The target was Friend leukemia integration 1 transcription factor-like, from Amniota.

Target sequence: MTYNSYMDEKNGPPPPNMTTNERRVIVPADPTLWTQEHVRQWLEWAIKEYGLMEIDTSFFQNMDGKELCKMNKDDFLRGTSLYNTEVLLSHLSYLRESK

Starting binder sequence: MSEEERRRRVRRRLRRLARRVLRRIMEEEGLELEDEDVEEVIERAVPLLEAMLERIPNLSERIKRGAVRFALRQVAR

The two are predicted to dock like this:
């Protein structure tokens, strides 16, 4: 459940402690309701799990779910590649239909 | 063959795929799930894999694993 160390440990091996004060909230099933923090967590999870390379995370940094879900393919391509865009859009499309 | 039958065949194949991927994840991570939870993970993973196939003609192993891990995360209470 608690996977906050990924972001704190980008530059080196992870320390043995796992204590962070990052508050975990249940991510809403509907991505249009995501806060900026939910979007960040989902994107970082997706990058890691799907092996997505060359994503400009600063491009997405201040988006909430409402803004994210309004983006079309061309909007995503401003921050990442076509392949990564297809992966991310597929996942978001799934979430929006399954909510 | 009808479109409905084609979708049903694709989903059946995706269920088998998701089950294989999930078994592999469980073995690698030392996880055990009740059968009910296994089936729920599979049923959640299939629509995601299907959505991926609509945009990506061949799913890499990373995509397959990531989709099933996402479904697993949703089932883990």

All structures and outcomes described here were computed, and none was measured experimentally.

## Variant 1: F70M

The F70M variant was predicted to bind far more weakly than the parent sequence, at this stage the starting binder. F70, in helix 3, had rested against target W45, H91, Y94 and L95, whereas the variant could not be placed reliably. A flexible methionine was probably a poor substitute for a flat ring in this largely aromatic site.

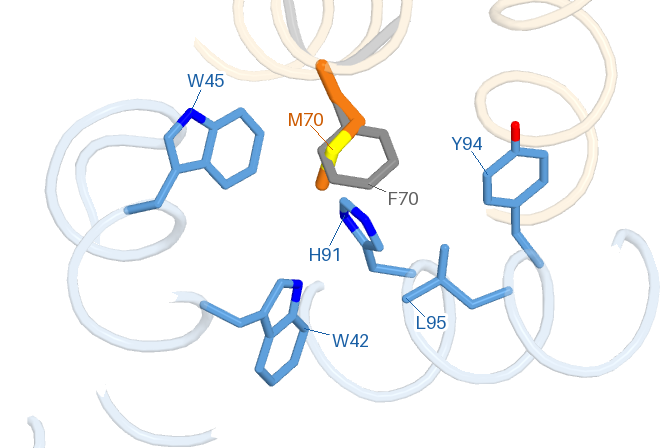
F70M is overlaid on the parent pose near target W45, H91 and Y94, with the old side chain gray, the new one orange and target residues blue. Only one of the repeated predictions is pictured each time, with dashes for its possible hydrogen bonds; the text counts only contacts that most of the models share.

## Variant 2: P47D, M52F, A76L

Once P47D, M52F and A76L were introduced, the design became a much weaker binder in the prediction, with no dependable pose. In helix 2, P47 had touched target Y94, and M52 had lain among target Y50, V87, S90 and H91; A76 had no consistent partner. A rigid phenylalanine may have crowded the space that methionine filled, although its effect was not isolated.

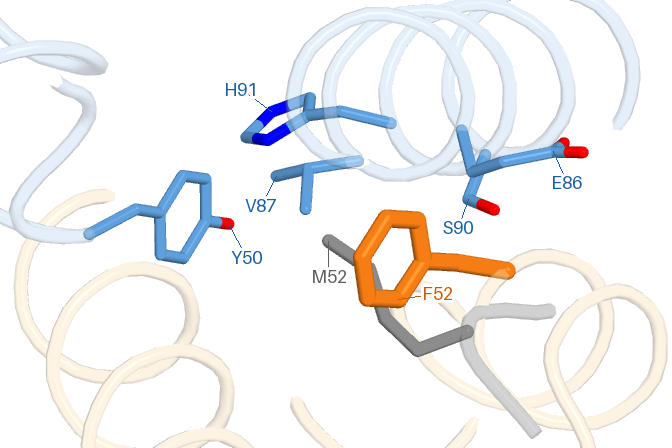
M52F is overlaid on the parent pose beside target Y50, V87, S90 and H91.

## Variant 3: R55Y, R62Y, R69Y

For R55Y, R62Y and R69Y together, predicted affinity fell far below that of the parent sequence. R55 and R69 had formed salt bridges with target E86 and E49, respectively, and R62 had hydrogen-bonded to the backbone of target K48 and E49. No reliable complex emerged, plausibly because neutral tyrosines could not complement these acidic residues.

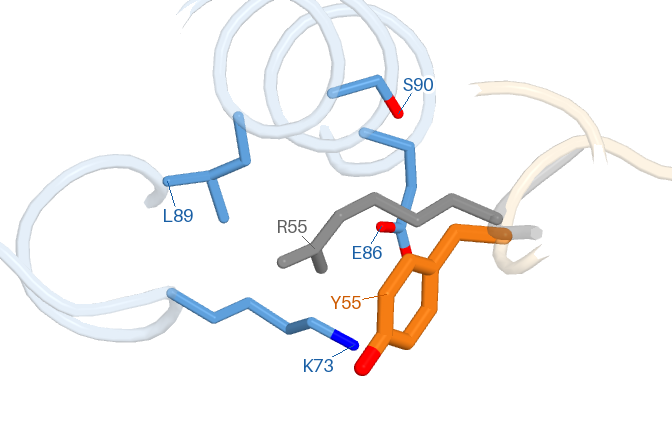
R55Y is overlaid on the parent pose near target E86, L89 and S90.

## Variant 4: R55Y

With R55Y alone, the modelled association seemed to deteriorate. The tyrosine retained the arginine's contacts with target E86, L89 and S90, but not its salt bridge to E86. Nearby, binder A51 lost its backbone hydrogen bond to target S90, and binder M52 lost contact with target V87 and H91. The charge at position 55 thus appeared to help seat helix 2.

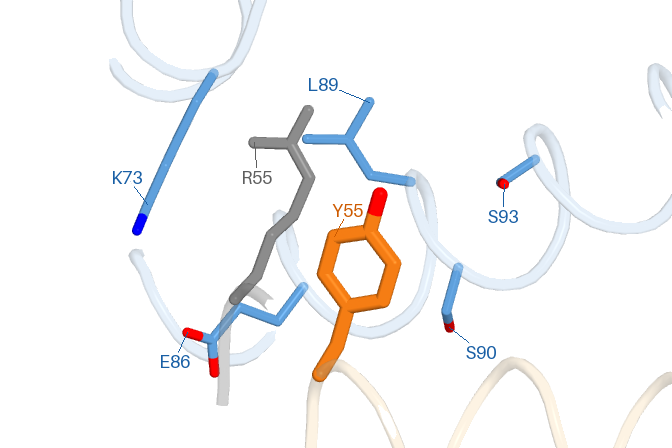
R55Y is shown beside target E86, L89 and S90.

## Variant 5: R55L, F70Y, R73E

The computation for R55L, F70Y and R73E indicated much weaker binding and left the pose unresolved. Leucine could not reproduce the salt bridge to target E86, tyrosine added a hydroxyl to the ring lying by target W45 and L95, and R73E reversed a charge that had only grazed W45. Their separate contributions remained unknown.

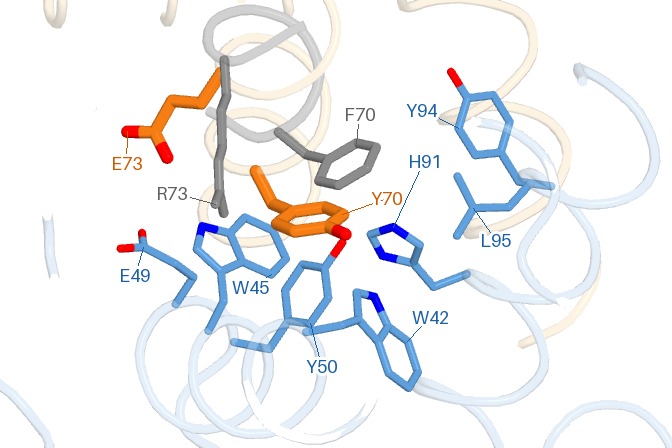
F70Y and R73E are overlaid on the parent pose near target W45, E49, H91 and Y94.

## Variant 6: R62E, A67E, F70K

The variant carrying R62E, A67E and F70K was expected to bind far less well than the parent sequence, and had no credible placement. R62E removed the hydrogen-bond donor facing the target backbone, A67E put an acid at the edge of target Y50, and F70K exchanged a well-surrounded ring for a charge. Any of these could have disrupted the fit of helix 3.

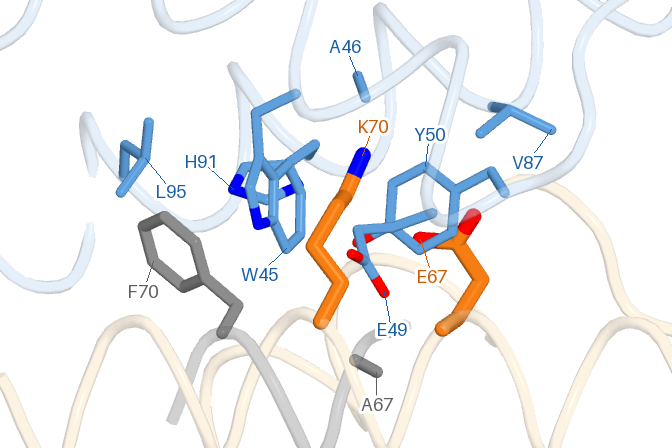
F70K and A67E are overlaid on the parent pose near target W45, E49, Y50 and H91.

## Variant 7: F70W

Once F70W was introduced, the design became a tighter binder in the prediction. Tryptophan kept the contacts with target W45, H91 and L95, gave up Y94, and reached V25 and W42. Its larger ring system presumably covered more of this hydrophobic site. This variant became the parent sequence.

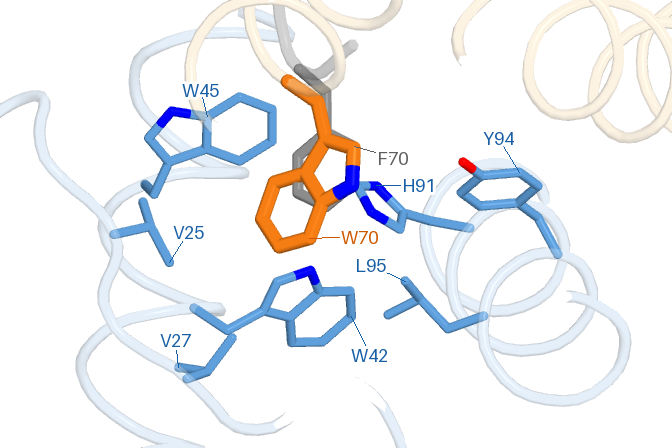
F70W is shown among target V25, W42, W45, H91 and L95.

## Variant 8: L48V, A67L, W70L

With L48V, A67L and W70L, predicted affinity dropped sharply relative to the new parent sequence, and the pose was uncertain. Valine shortened a side chain that had met target H91 and Y94, while A67L added bulk beside target Y50. W70L removed the ring from the aromatic site, a plausible but unisolated cause.

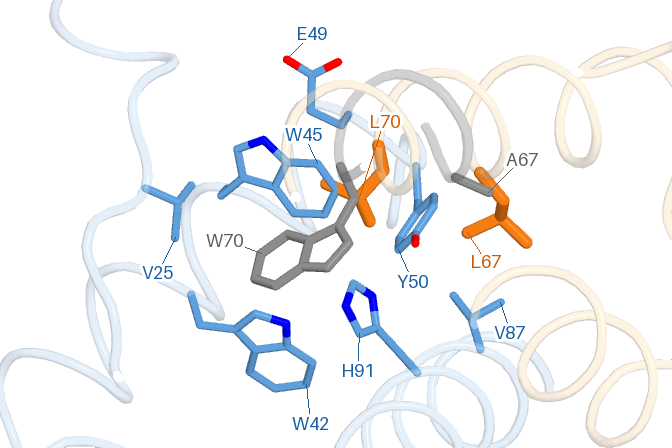
W70L and A67L are overlaid on the parent pose near target W42, W45, Y50 and H91.

## Variant 9: A51H, R55F, R77W

With A51H, R55F and R77W, the computed association seemed to deteriorate greatly, and no trustworthy pose was found. Binder A51 and the terminal R77 had made backbone hydrogen bonds with target S90 and R24, respectively. Histidine may have been too large so near the target helix, and phenylalanine could not pair with the charge of target E86.

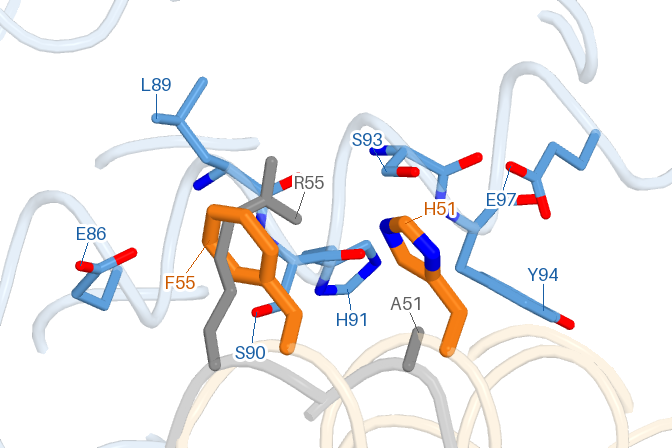
R55F and A51H are overlaid on the parent pose near target E86, S90 and Y94.

## Variant 10: W70N

The calculation for W70N gave much weaker binding. The binder adopted a different pose, in which N70 hydrogen-bonded to the backbone of target G51 and no longer occupied the site around W42, W45 and H91. A small polar side chain was apparently unable to anchor helix 3 there.

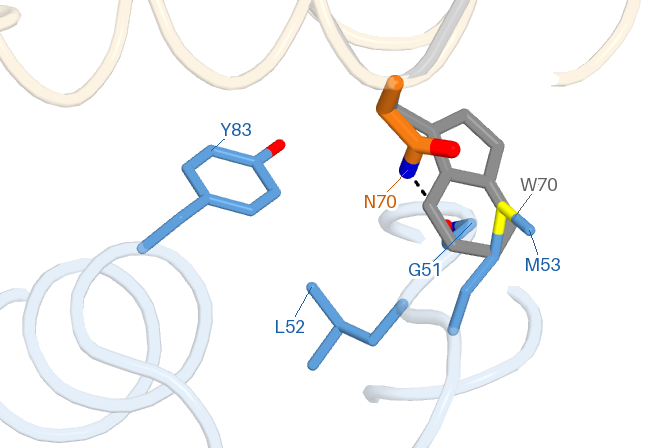
W70N is shown near target G51, with the parent binder overlaid on the variant's pose.

## Variant 11: R55K, I56A, W70L

The R55K, I56A and W70L variant was predicted to bind far more weakly than the parent sequence and could not be positioned with confidence. Lysine preserved the charge facing target E86, but alanine trimmed a loop residue that had touched target E86 and V87, and leucine again displaced the tryptophan. Lost hydrophobic surface was a likely explanation, and the suitability of lysine remained open.

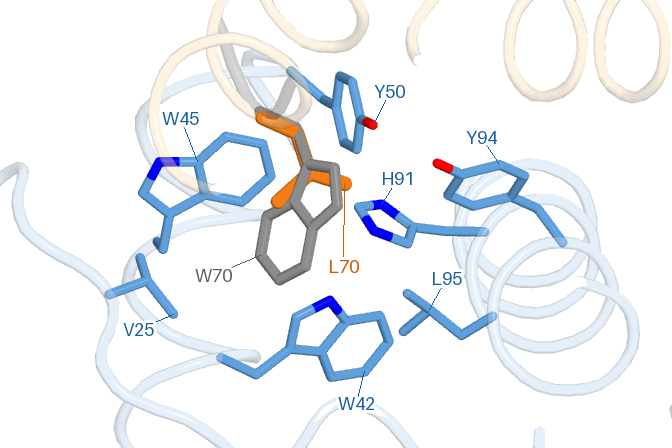
W70L is overlaid on the parent pose among target V25, W42, W45 and H91.

## Variant 12: R62D

Once R62D was introduced, the design became a far weaker binder in the model. Aspartate lay against target Y50 and G51 but could not donate the arginine's hydrogen bonds to the backbone of K48 and E49. The pose shifted: binder I63 gained target Y83, while binder M52 and W70 lost target H91 and W42, respectively. This position therefore seemed to steady distant contacts as well.

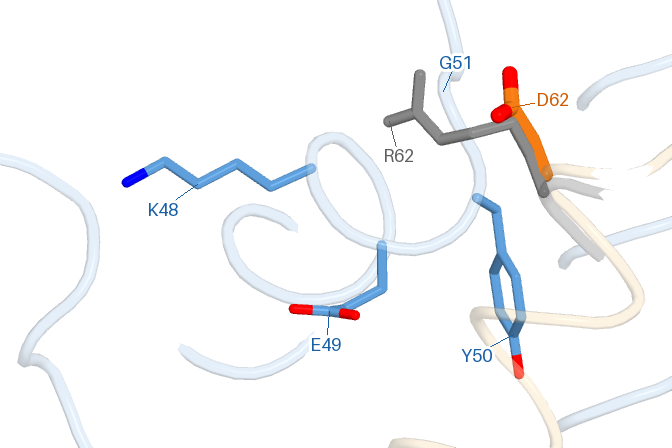
R62D is shown beside target K48, E49, Y50 and G51.

## Variant 13: R62E

For R62E alone, predicted affinity was also far below that of the parent sequence. The binder took another pose, with E62 against target L82, Y83 and E86. Since the longer acid did not restore the interaction, the backbone carbonyls of target K48 and E49 probably required a positively charged donor rather than length alone.

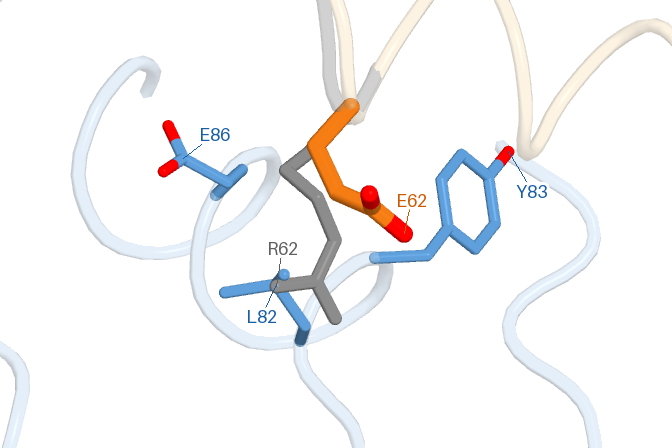
R62E is shown near target L82, Y83 and E86, with the parent binder overlaid on the variant's pose.

## Variant 14: E29A, L48I, R77E

With E29A, L48I and R77E, the predicted association seemed to hold. Position 29, in helix 1, stayed out of regular contact, and I48 kept target Y94 but lost H91. E77 formed a salt bridge with target R24 in place of a backbone hydrogen bond, and binder R69 gained packing against target E49. These changes may have been minor or may have offset one another; the parent sequence was retained.

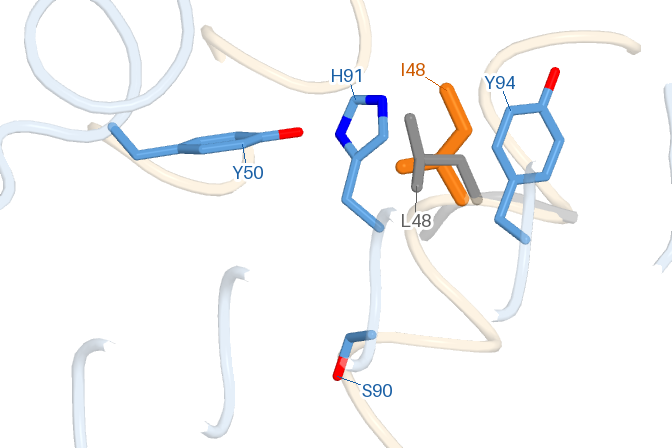
L48I is shown beside target H91 and Y94.

## Variant 15: L48Y, A51P, R77H

The computation for L48Y, A51P and R77H indicated much weaker binding, without a reliable pose. Tyrosine enlarged the side chain facing target H91 and Y94, and histidine replaced the arginine near target R24. Proline, which lacks a backbone amide hydrogen, may have distorted helix 2 where it met target S90, although it was not tested alone.

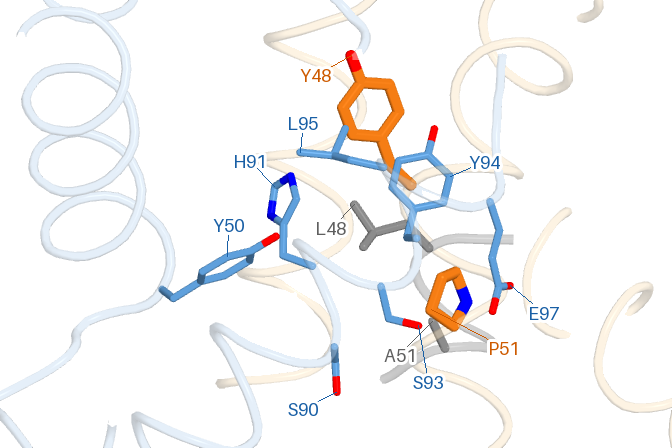
L48Y and A51P are overlaid on the parent pose near target S90, H91 and Y94.

## Variant 16: R55V, G66W, W70F

The variant with R55V, G66W and W70F was expected to bind far less tightly than the parent sequence, and its placement was unresolved. Phenylalanine had been accommodated at position 70 in the starting binder, which cast more suspicion on the other mutations. Valine could not form the salt bridge to target E86, and tryptophan may have been too bulky where G66 had skimmed target W45, E49 and Y50.

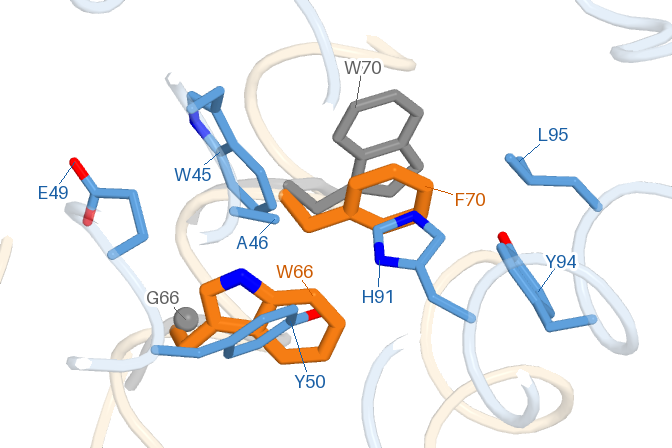
W70F and G66W are overlaid on the parent pose near target W45, E49, Y50 and H91.

## Variant 17: P47D, E54R, R69K

Once P47D, E54R and R69K were introduced, the design became a tighter binder in the prediction. Position 54, previously without a stable partner, formed a salt bridge with target E97. D47 kept the contact with target Y94, and K69 both paired with and lay against target E49. Binder R73 gained target V25, while binder A51 lost its hydrogen bond to target S90.

Replacing an acid with a base near target E97 offered a reasonable explanation, but no mutation could be credited individually. All three were carried into the parent sequence.

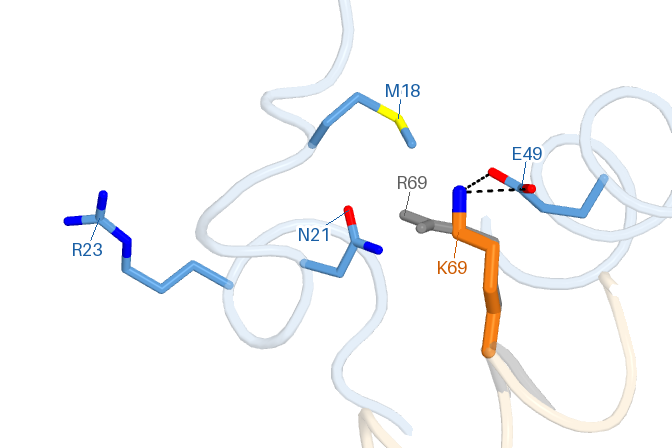
R69K is shown near target N21, R23 and E49.

## Variant 18: W70F

For W70F in this background, predicted affinity roughly matched that of the parent sequence. Phenylalanine lost target V25 and W42 but regained Y94. Binder Q74 also touched and hydrogen-bonded to target Y94, and binder A51 recovered its bond to target S90, while binder R73 lost target R24. These gains may have compensated for the smaller ring, suggesting that tryptophan's earlier advantage depended on context. W70 was retained.

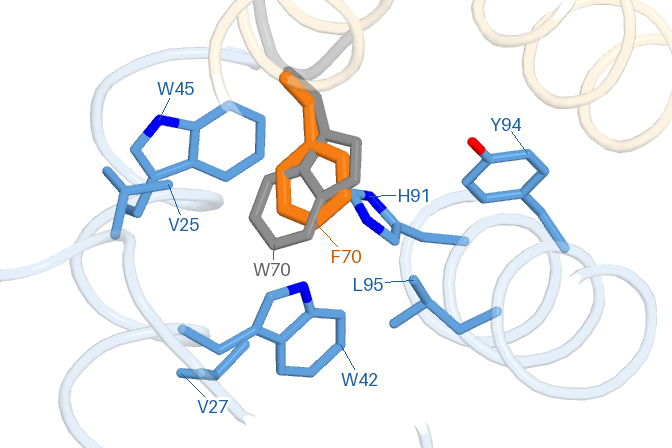
W70F is shown among target W45, H91, Y94 and L95.

## Variant 19: G66A

With G66A, the modelled association seemed to hold. The added methyl group settled against target E49 and Y50, which glycine had only brushed, but binder I63 lost contact with target V87. There appeared to be room for alanine without a net benefit, and the mutation was not kept.

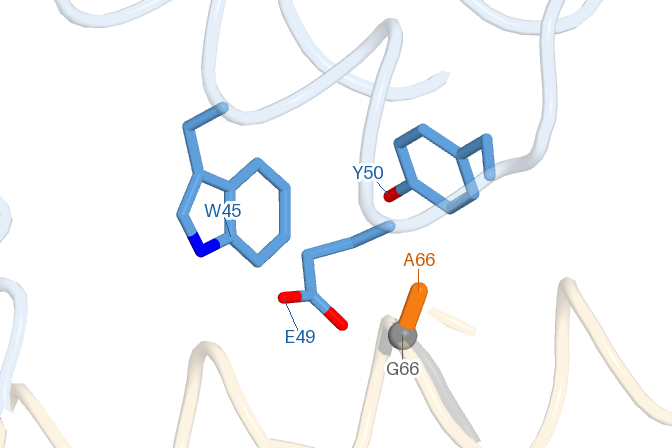
G66A is shown beside target W45, E49 and Y50.

## The resulting design and the target's preferences

The best design was variant 17, carrying P47D, E54R, R69K and F70W. It had a confidently modelled interface and was predicted to bind far better than the starting binder.

Final binder sequence: MSEEERRRRVRRRLRRLARRVLRRIMEEEGLELEDEDVEEVIERAVDLLEAMLRRIPNLSERIKRGAVKWALRQVAR

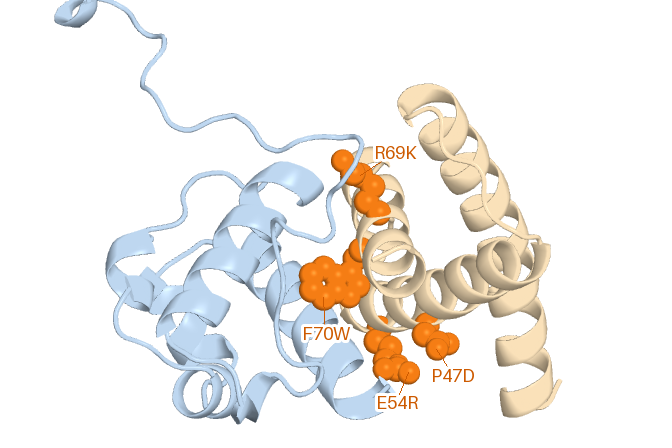
The whole final complex is shown with the target pale blue, the binder pale orange and side chains differing from the start as orange spheres.

The predictions favored a large aromatic residue at binder position 70, against target W45, H91 and L95. Tryptophan also reached target V25 and W42, although phenylalanine performed comparably in the later background. Binder L48, M52, I56 and I63 supplied further hydrophobic contacts across target Y50, V87, H91 and Y94, but none was varied alone.

Around this core, the predictions favored positive side chains: R62 at the backbone of target K48 and E49, R55 at target E86 and, with less direct evidence, R54 at target E97 and lysine or arginine at position 69 beside target E49. They argued most clearly against acids at position 62, methionine or asparagine at position 70, and tyrosine at position 55. Bulky residues at positions 51, 52, 66 and 67, and proline at 51, also warranted caution, though they appeared only in combinations that were predicted to bind poorly.